Side-chain replacements in a minibinder against TsaE

The target is the tRNA threonylcarbamoyladenosine biosynthesis protein TsaE from Synergistaceae: MRLLKSCVNSFSIISESQDDTFAAGRALGEALYPGLLALLKGGLGMGKTRFVQGIGGAVGYDRVKSPTFVIMNEYDAAVPFLHVDLYRLESEEEIDALGIEEYLDDGFAAAVEWAERWSERPEDRVEIEFLPVPGDEDARVLVFEAFGEKETELLALVKRALFPGKDE

The starting design is a minibinder of 82 residues: SAEEDADKTTAQLIEIAKKELRKLNAEAKAKGLAQMTDKEIEIYAELGVYVYRTLRAREPLTVQDLKDFLRKLHEAFVARNQ

Co-folded model of the target and the binder:
Amino acid sequence: MRLLKSCVNSFSIISESQDDTFAAGRALGEALYPGLLALLKGGLGMGKTRFVQGIGGAVGYDRVKSPTFVIMNEYDAAVPFLHVDLYRLESEEEIDALGIEEYLDDGFAAAVEWAERWSERPEDRVEIEFLPVPGDEDARVLVFEAFGEKETELLALVKRALFPGKDE
Amino acid sequence: SAEEDADKTTAQLIEIAKKELRKLNAEAKAKGLAQMTDKEIEIYAELGVYVYRTLRAREPLTVQDLKDFLRKLHEAFVARNQ
Repeated sequence: MRLLKSCVNSFSIISESQDDTFAAGRALGEALYPGLLALLKGGLGMGKTRFVQGIGGAVGYDRVKSPTFVIMNEYDAAVPFLHVDLYRLESEEEIDALGIEEYLDDGFAAAVEWAERWSERPEDRVEIEFLPVPGDEDARVLVFEAFGEKETELLALVKRALFPGKDE
Repeated sequence: SAEEDADKTTAQLIEIAKKELRKLNAEAKAKGLAQMTDKEIEIYAELGVYVYRTLRAREPLTVQDLKDFLRKLHEAFVARNQ
């Protein structure tokens, strides 16, 4: 895993394997807080579910399964966790009917795959974009962006967990 | 300056990125390290510019920041293709 760029409200990395992607997800899962919204963007097979499996590992679930067909899975943890996949939804009305914001108000953290489909999303959020590395089927560029003060602090914690001692 | 670089088009940035990657490729050749093909230079330049523009939308970044990012992409390429 390599740090590519670090800014105030964002950072980007190369994940060199599925294990790196899992570790990045675990770092976010260790810093979950009630009301956190994480939006995952990227194509099929880019590692979005592997990242959420990392979140699950941090909160005590060793088998997080993609919710593509069931749309949503709930995980009972200290910070209860919602895993959503918007792939099969075609309209904002269908997305709104899921009640994701009500879950966040009730103290859930949420990870949402295929979040590109959600244009009327909450303003306070973290976005993670998964980009392929040309000629390398195992590597990904992950771009993390924070929207909001708590989200900026979260990303700072995640970055420090993944790259400790860099700015001592 | 970030303000002077603000008006560059995506096409201009891609050409800057390709030129930088060709320079890094030549430096790698002198050291006997892995070489990017012309196709790889094109695709890596596009990737680098995409990430640069994504980050620049929210923070003042310069063309030097793009070049620094491309250097890190090139280093990762060399490390994985040795």

The site is a stretch of target strands bordered by loops. The binder's third helix lies across target Leu131 and Val143, reaching Pro134 at one end and Glu145 and Phe147 at the other. The following binder loop meets target Cys7, Val8 and Asn9, and the fourth helix meets target Leu4, Lys5 and Asp136. All structures and binding effects here are computed rather than measured, so they may be mistaken.

In the first trial, E59N replaces a binder loop glutamate that rests against target Cys7 and Val8 and hydrogen-bonds to the backbone of Val8 and Asn9. Is binding impaired? Not at all; it is predicted to be greatly enhanced, and E59N is carried forward. Asn59 stays against target Cys7 and hydrogen-bonds to Ser10. A shorter, neutral side chain may fit this turn more easily, with no charge to be partly stripped of water.

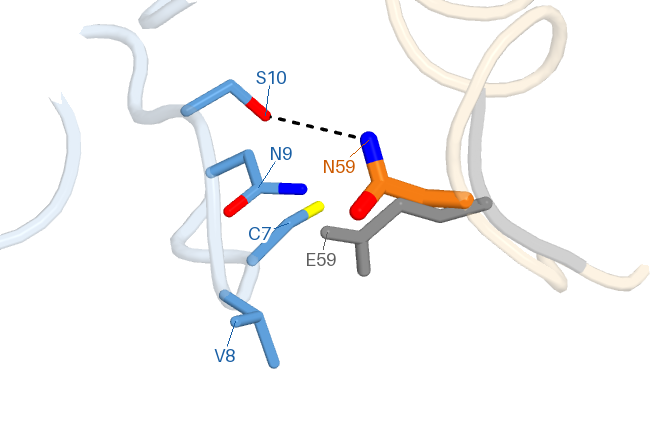
E59N beside target Cys7, Val8, Asn9 and Ser10, with the old side chain gray, the new one orange and target residues blue. In every panel, a dashed line is a polar contact in that particular model; the description keeps to bonds found in a majority of the models.

Binder Pro60, in the same loop, has no lasting contact with the target. With P60D, would the binder hold on more firmly? No, much less firmly than the best design so far, according to the prediction, so proline stays. The variant has no reliable modelled placement on the target. Lost contacts cannot explain this, but proline restricts the backbone and may hold the loop in a shape that positions its neighbors.

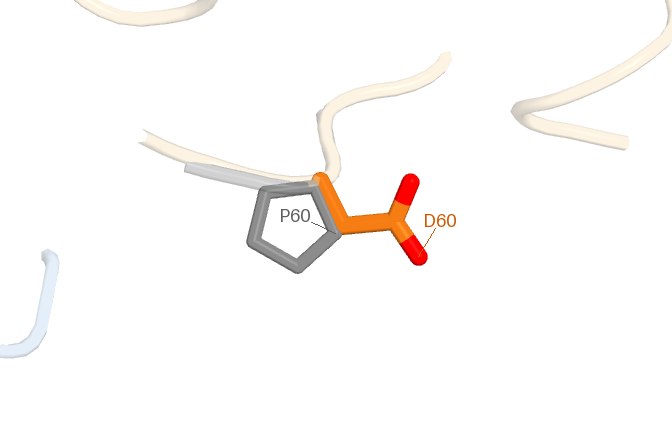
P60D, with no target residue near enough to be drawn.

Binder Thr54, on the third helix, only grazes target Val143 and Glu145. Would the T54R variant be a stronger or a weaker candidate for binding? Neither; it is predicted to be about equivalent, and threonine is retained. Arg54 lies against target Val143 and forms salt bridges with Glu129 and Glu145. The cost of desolvating these charges and ordering a long side chain may cancel what the new pairs offer.

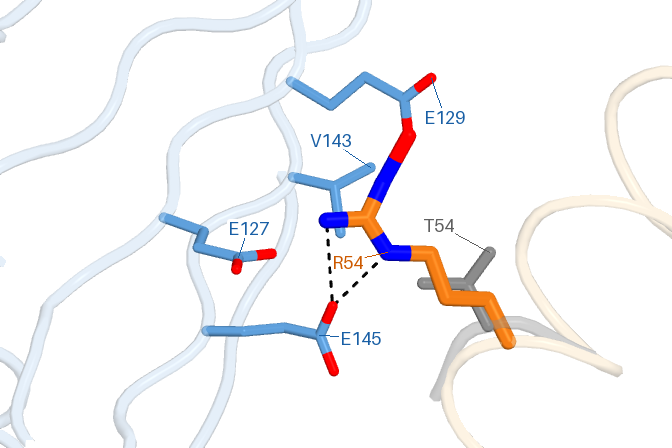
T54R with target Glu127, Glu129, Val143 and Glu145.

Next along the helix, binder Leu55 leans on target Lys5. Is binding impaired by L55F? No, predicted binding is enhanced, and L55F joins E59N in the best design so far. Phe55 still meets target Lys5 and also reaches Cys7, Ser10, Phe11, Ser12 and Val143. The broad ring seems to fill a space between strands that leucine leaves partly empty, which apparently outweighs the loss of the hydrogen bond from binder Asn59 to target Ser10.

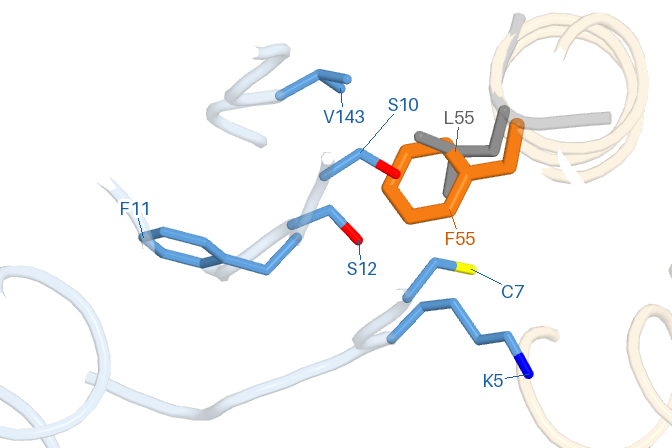
L55F among target Lys5, Cys7, Ser10, Phe11, Ser12 and Val143.

F55N exchanges that ring, with its contacts from target Lys5 across to Val143, for a small amide. Would the binder grip the target more firmly? No, its modelled grip is far weaker, and Phe55 remains. No dependable bound arrangement emerges. Asparagine is probably too short and too polar to cover the surface that phenylalanine buries.

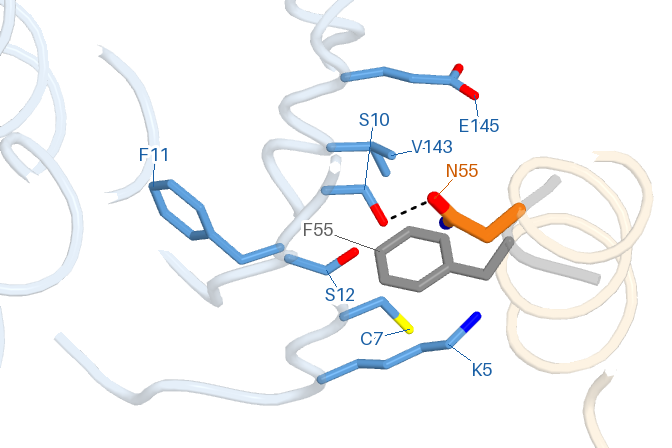
F55N with nearby target residues including Lys5, Cys7, Phe11 and Val143.

Binder Val51, a helical turn earlier, sits against target Val143. Would V51F make a stronger or a weaker candidate? A much weaker one, the prediction suggests, so valine is kept. The variant cannot be placed on the target with confidence. Valine may already fill the room between helix and strand, in which case a ring would push the two apart.

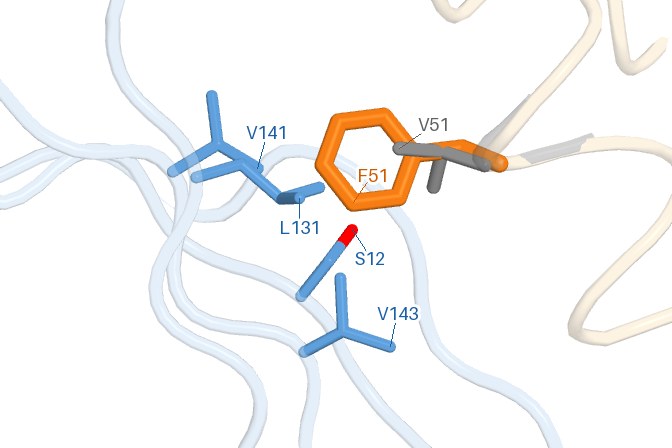
V51F laid onto the earlier design's pose, with target Ser12, Leu131, Val141 and Val143.

F55S returns to the binder phenylalanine that nestles among target Lys5, Cys7, Phe11 and their neighbors. Is binding impaired by this replacement? Yes, severely in the prediction, and Phe55 again stays. As with asparagine, the bound position becomes uncertain. The ranking of phenylalanine above leucine, with both small polar residues faring badly, suggests that this position depends on nonpolar bulk.

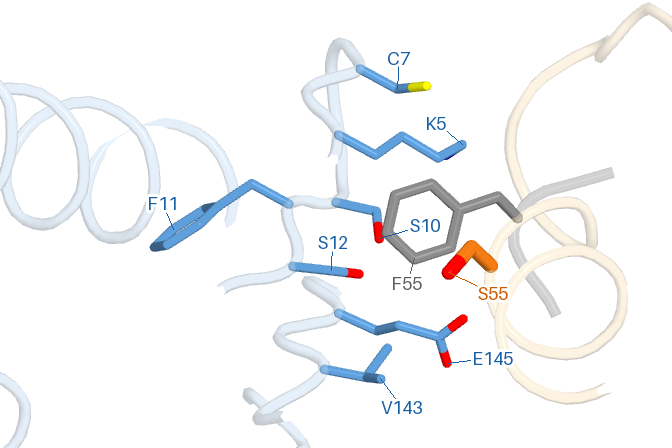
F55S with nearby target residues including Lys5, Cys7, Phe11 and Val143.

Binder Arg80, near the end of the fourth helix, forms salt bridges with target Glu16 and Asp136 in the best design so far. Would R80K give a firmer hold? No, the expected hold is about as firm as before, and arginine is retained. Lys80 pairs with Asp136 alone, while binder Lys72 gains a hydrogen bond to the backbone of target Leu4. Either positive side chain seems to serve beside this acidic loop.

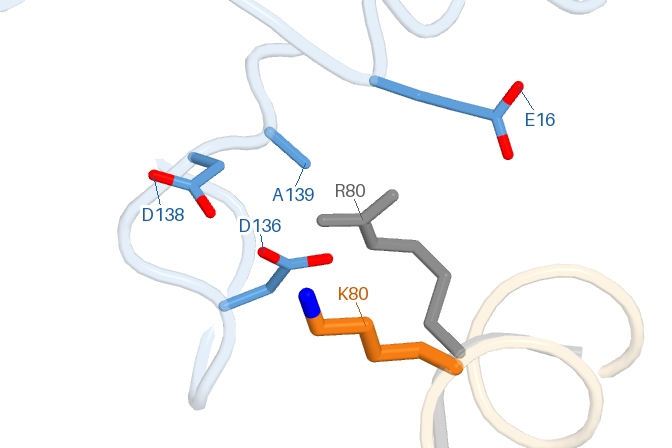
R80K with target Glu16, Asp136, Asp138 and Ala139.

Binder Tyr44, on the third helix, lies against target Val133 and Pro134 and hydrogen-bonds to the Pro134 backbone. Would the Y44L variant be a stronger or a weaker candidate? Neither; its computed binding is much the same, and tyrosine stays. Leu44 keeps only the contact with Pro134. Nonpolar cover for the proline may be what matters, with the hydrogen bond adding little where water can take its place.

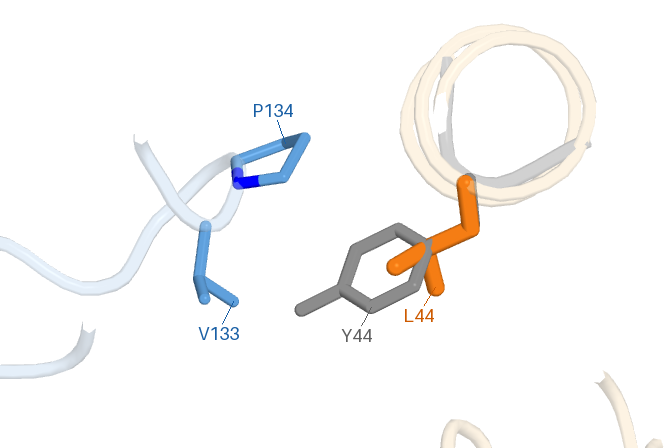
Y44L beside target Val133 and Pro134.

Binder Arg58, at the end of the third helix, touches target Asn9 and Phe147, forms a salt bridge with Glu145 and hydrogen-bonds to the Ala146 backbone. Is binding impaired by R58G? Yes, it is predicted to be badly impaired, so Arg58 remains. No convincing complex is obtained. Glycine has no side chain to make those interactions and can also loosen a helix, and either effect could contribute.

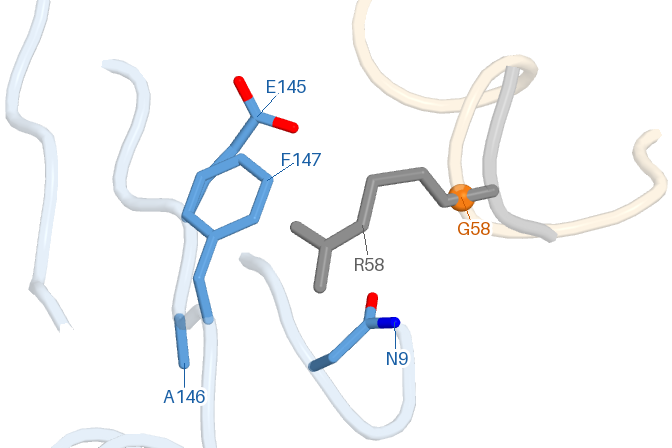
R58G laid onto the earlier design's pose, with target Asn9, Glu145, Ala146 and Phe147.

Binder Phe69, on the fourth helix, rests on target Leu4 and Lys5. With F69M, would the binder hold on more firmly? Yes, more firmly by prediction, and F69M is carried forward. Met69 touches the same two residues, while binder Arg80 loses its contact and salt bridge with target Glu16. The contacts do not explain the gain, though a flexible methionine may settle against the strand more comfortably than a rigid ring.

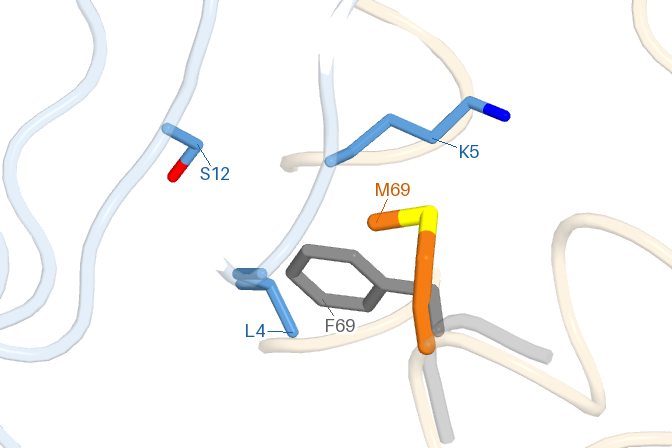
F69M with target Leu4, Lys5 and Ser12.

Binder Asp65, on the same helix, forms a salt bridge with target Lys5. Would D65N give a stronger or a weaker candidate? Far weaker, as modelled, and aspartate is kept. Asn65 only brushes Lys5. Because the two side chains are nearly the same size, the lost negative charge is the likely cause.

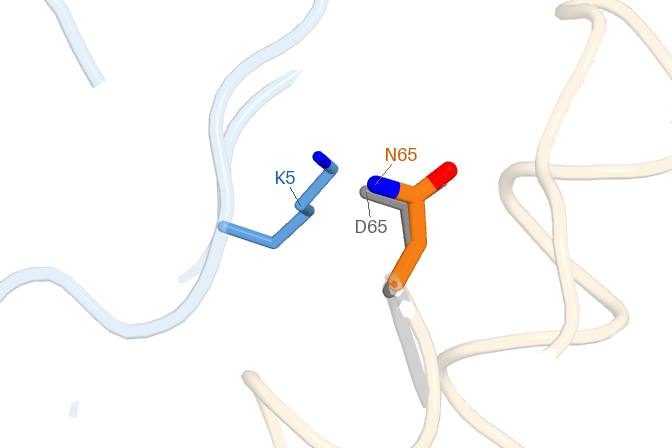
D65N beside target Lys5.

T54D revisits the binder threonine that lightly touches target Val143 and Glu145. Does this replacement impair binding? Yes, predicted binding falls sharply, and Thr54 stays. The variant finds no well-defined position on the target. Aspartate would bring a negative charge near target Glu145 and Glu129, and repulsion would fit with the tolerance of both neutral threonine and positive arginine here.

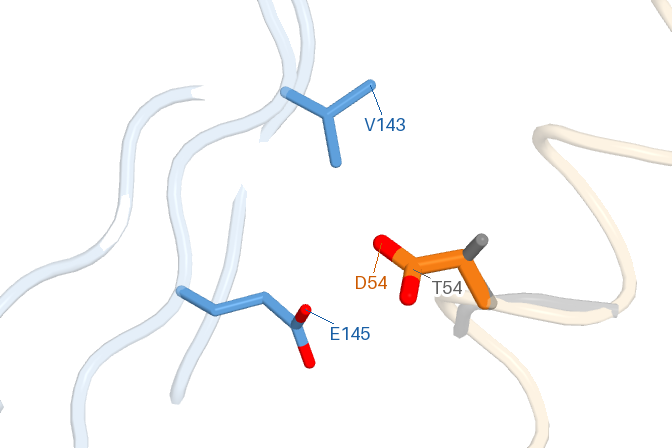
T54D laid onto the earlier design's pose, with target Val143 and Glu145.

Binder Leu73, on the fourth helix, is tucked against target Leu4 and Ile14. Would L73K tighten the hold? No, the computed hold is much looser, so leucine remains. The modelled complex is too uncertain to supply new contacts. Lysine probably puts a charge into a nonpolar patch, where it would lose water without gaining a partner.

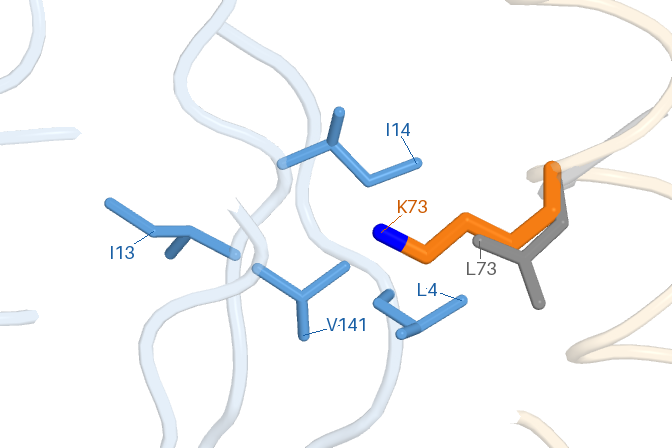
L73K laid onto the earlier design's pose, with target Leu4, Ile13, Ile14 and Val141.

Binder Ile43, on the third helix, touches target Pro134. Would the I43E variant be a stronger or a weaker candidate? Stronger, the prediction indicates, and I43E is kept. Glu43 also touches Pro134, so the contacts offer no clear reason. At this edge of the interface, glutamate may lay its carbon stem against the proline while leaving its charge in water.

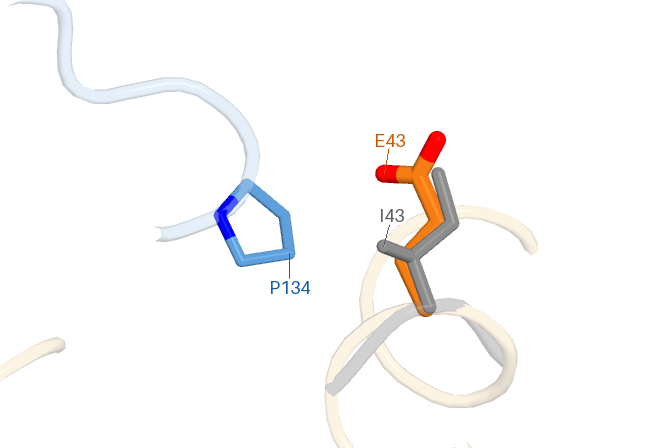
I43E beside target Pro134.

The overall best design carries I43E, L55F, E59N and F69M, has a confidently modelled interface, and is predicted to bind far better than the start: SAEEDADKTTAQLIEIAKKELRKLNAEAKAKGLAQMTDKEIEEYAELGVYVYRTFRARNPLTVQDLKDMLRKLHEAFVARNQ

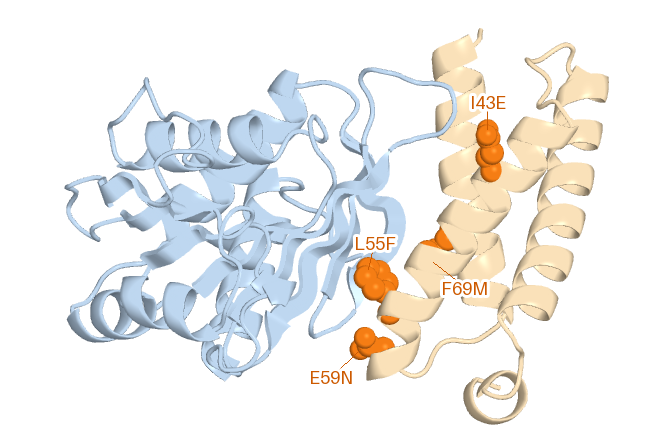
The final complex, with the target pale blue, the binder pale orange and the side chains changed by I43E, L55F, E59N and F69M as orange spheres.

Against this target, the predictions favor a nonpolar center with each side chain sized to its place. That means a large aromatic ring at binder position 55, between target Lys5 and Val143; a compact valine at 51, against Val143; leucine at 73, against Leu4 and Ile14; and methionine over phenylalanine at 69, beside Lys5. Binder Leu47 and Tyr50 also cover target Leu131, though no trial tests them.

Around that center, they favor a negative charge at binder position 65 for target Lys5, arginine at 58 for target Glu145 and Phe147, and a binder loop with asparagine at 59 and proline at 60. The rim is more permissive: binder position 44 accepts tyrosine or leucine, 80 accepts arginine or lysine, and 43 does better with glutamate than with isoleucine. In the binder, the predictions argue against small polar residues at 55, a bulky ring at 51, a negative charge at 54, lysine at 73, glycine at 58, aspartate at 60 and a neutral amide at 65.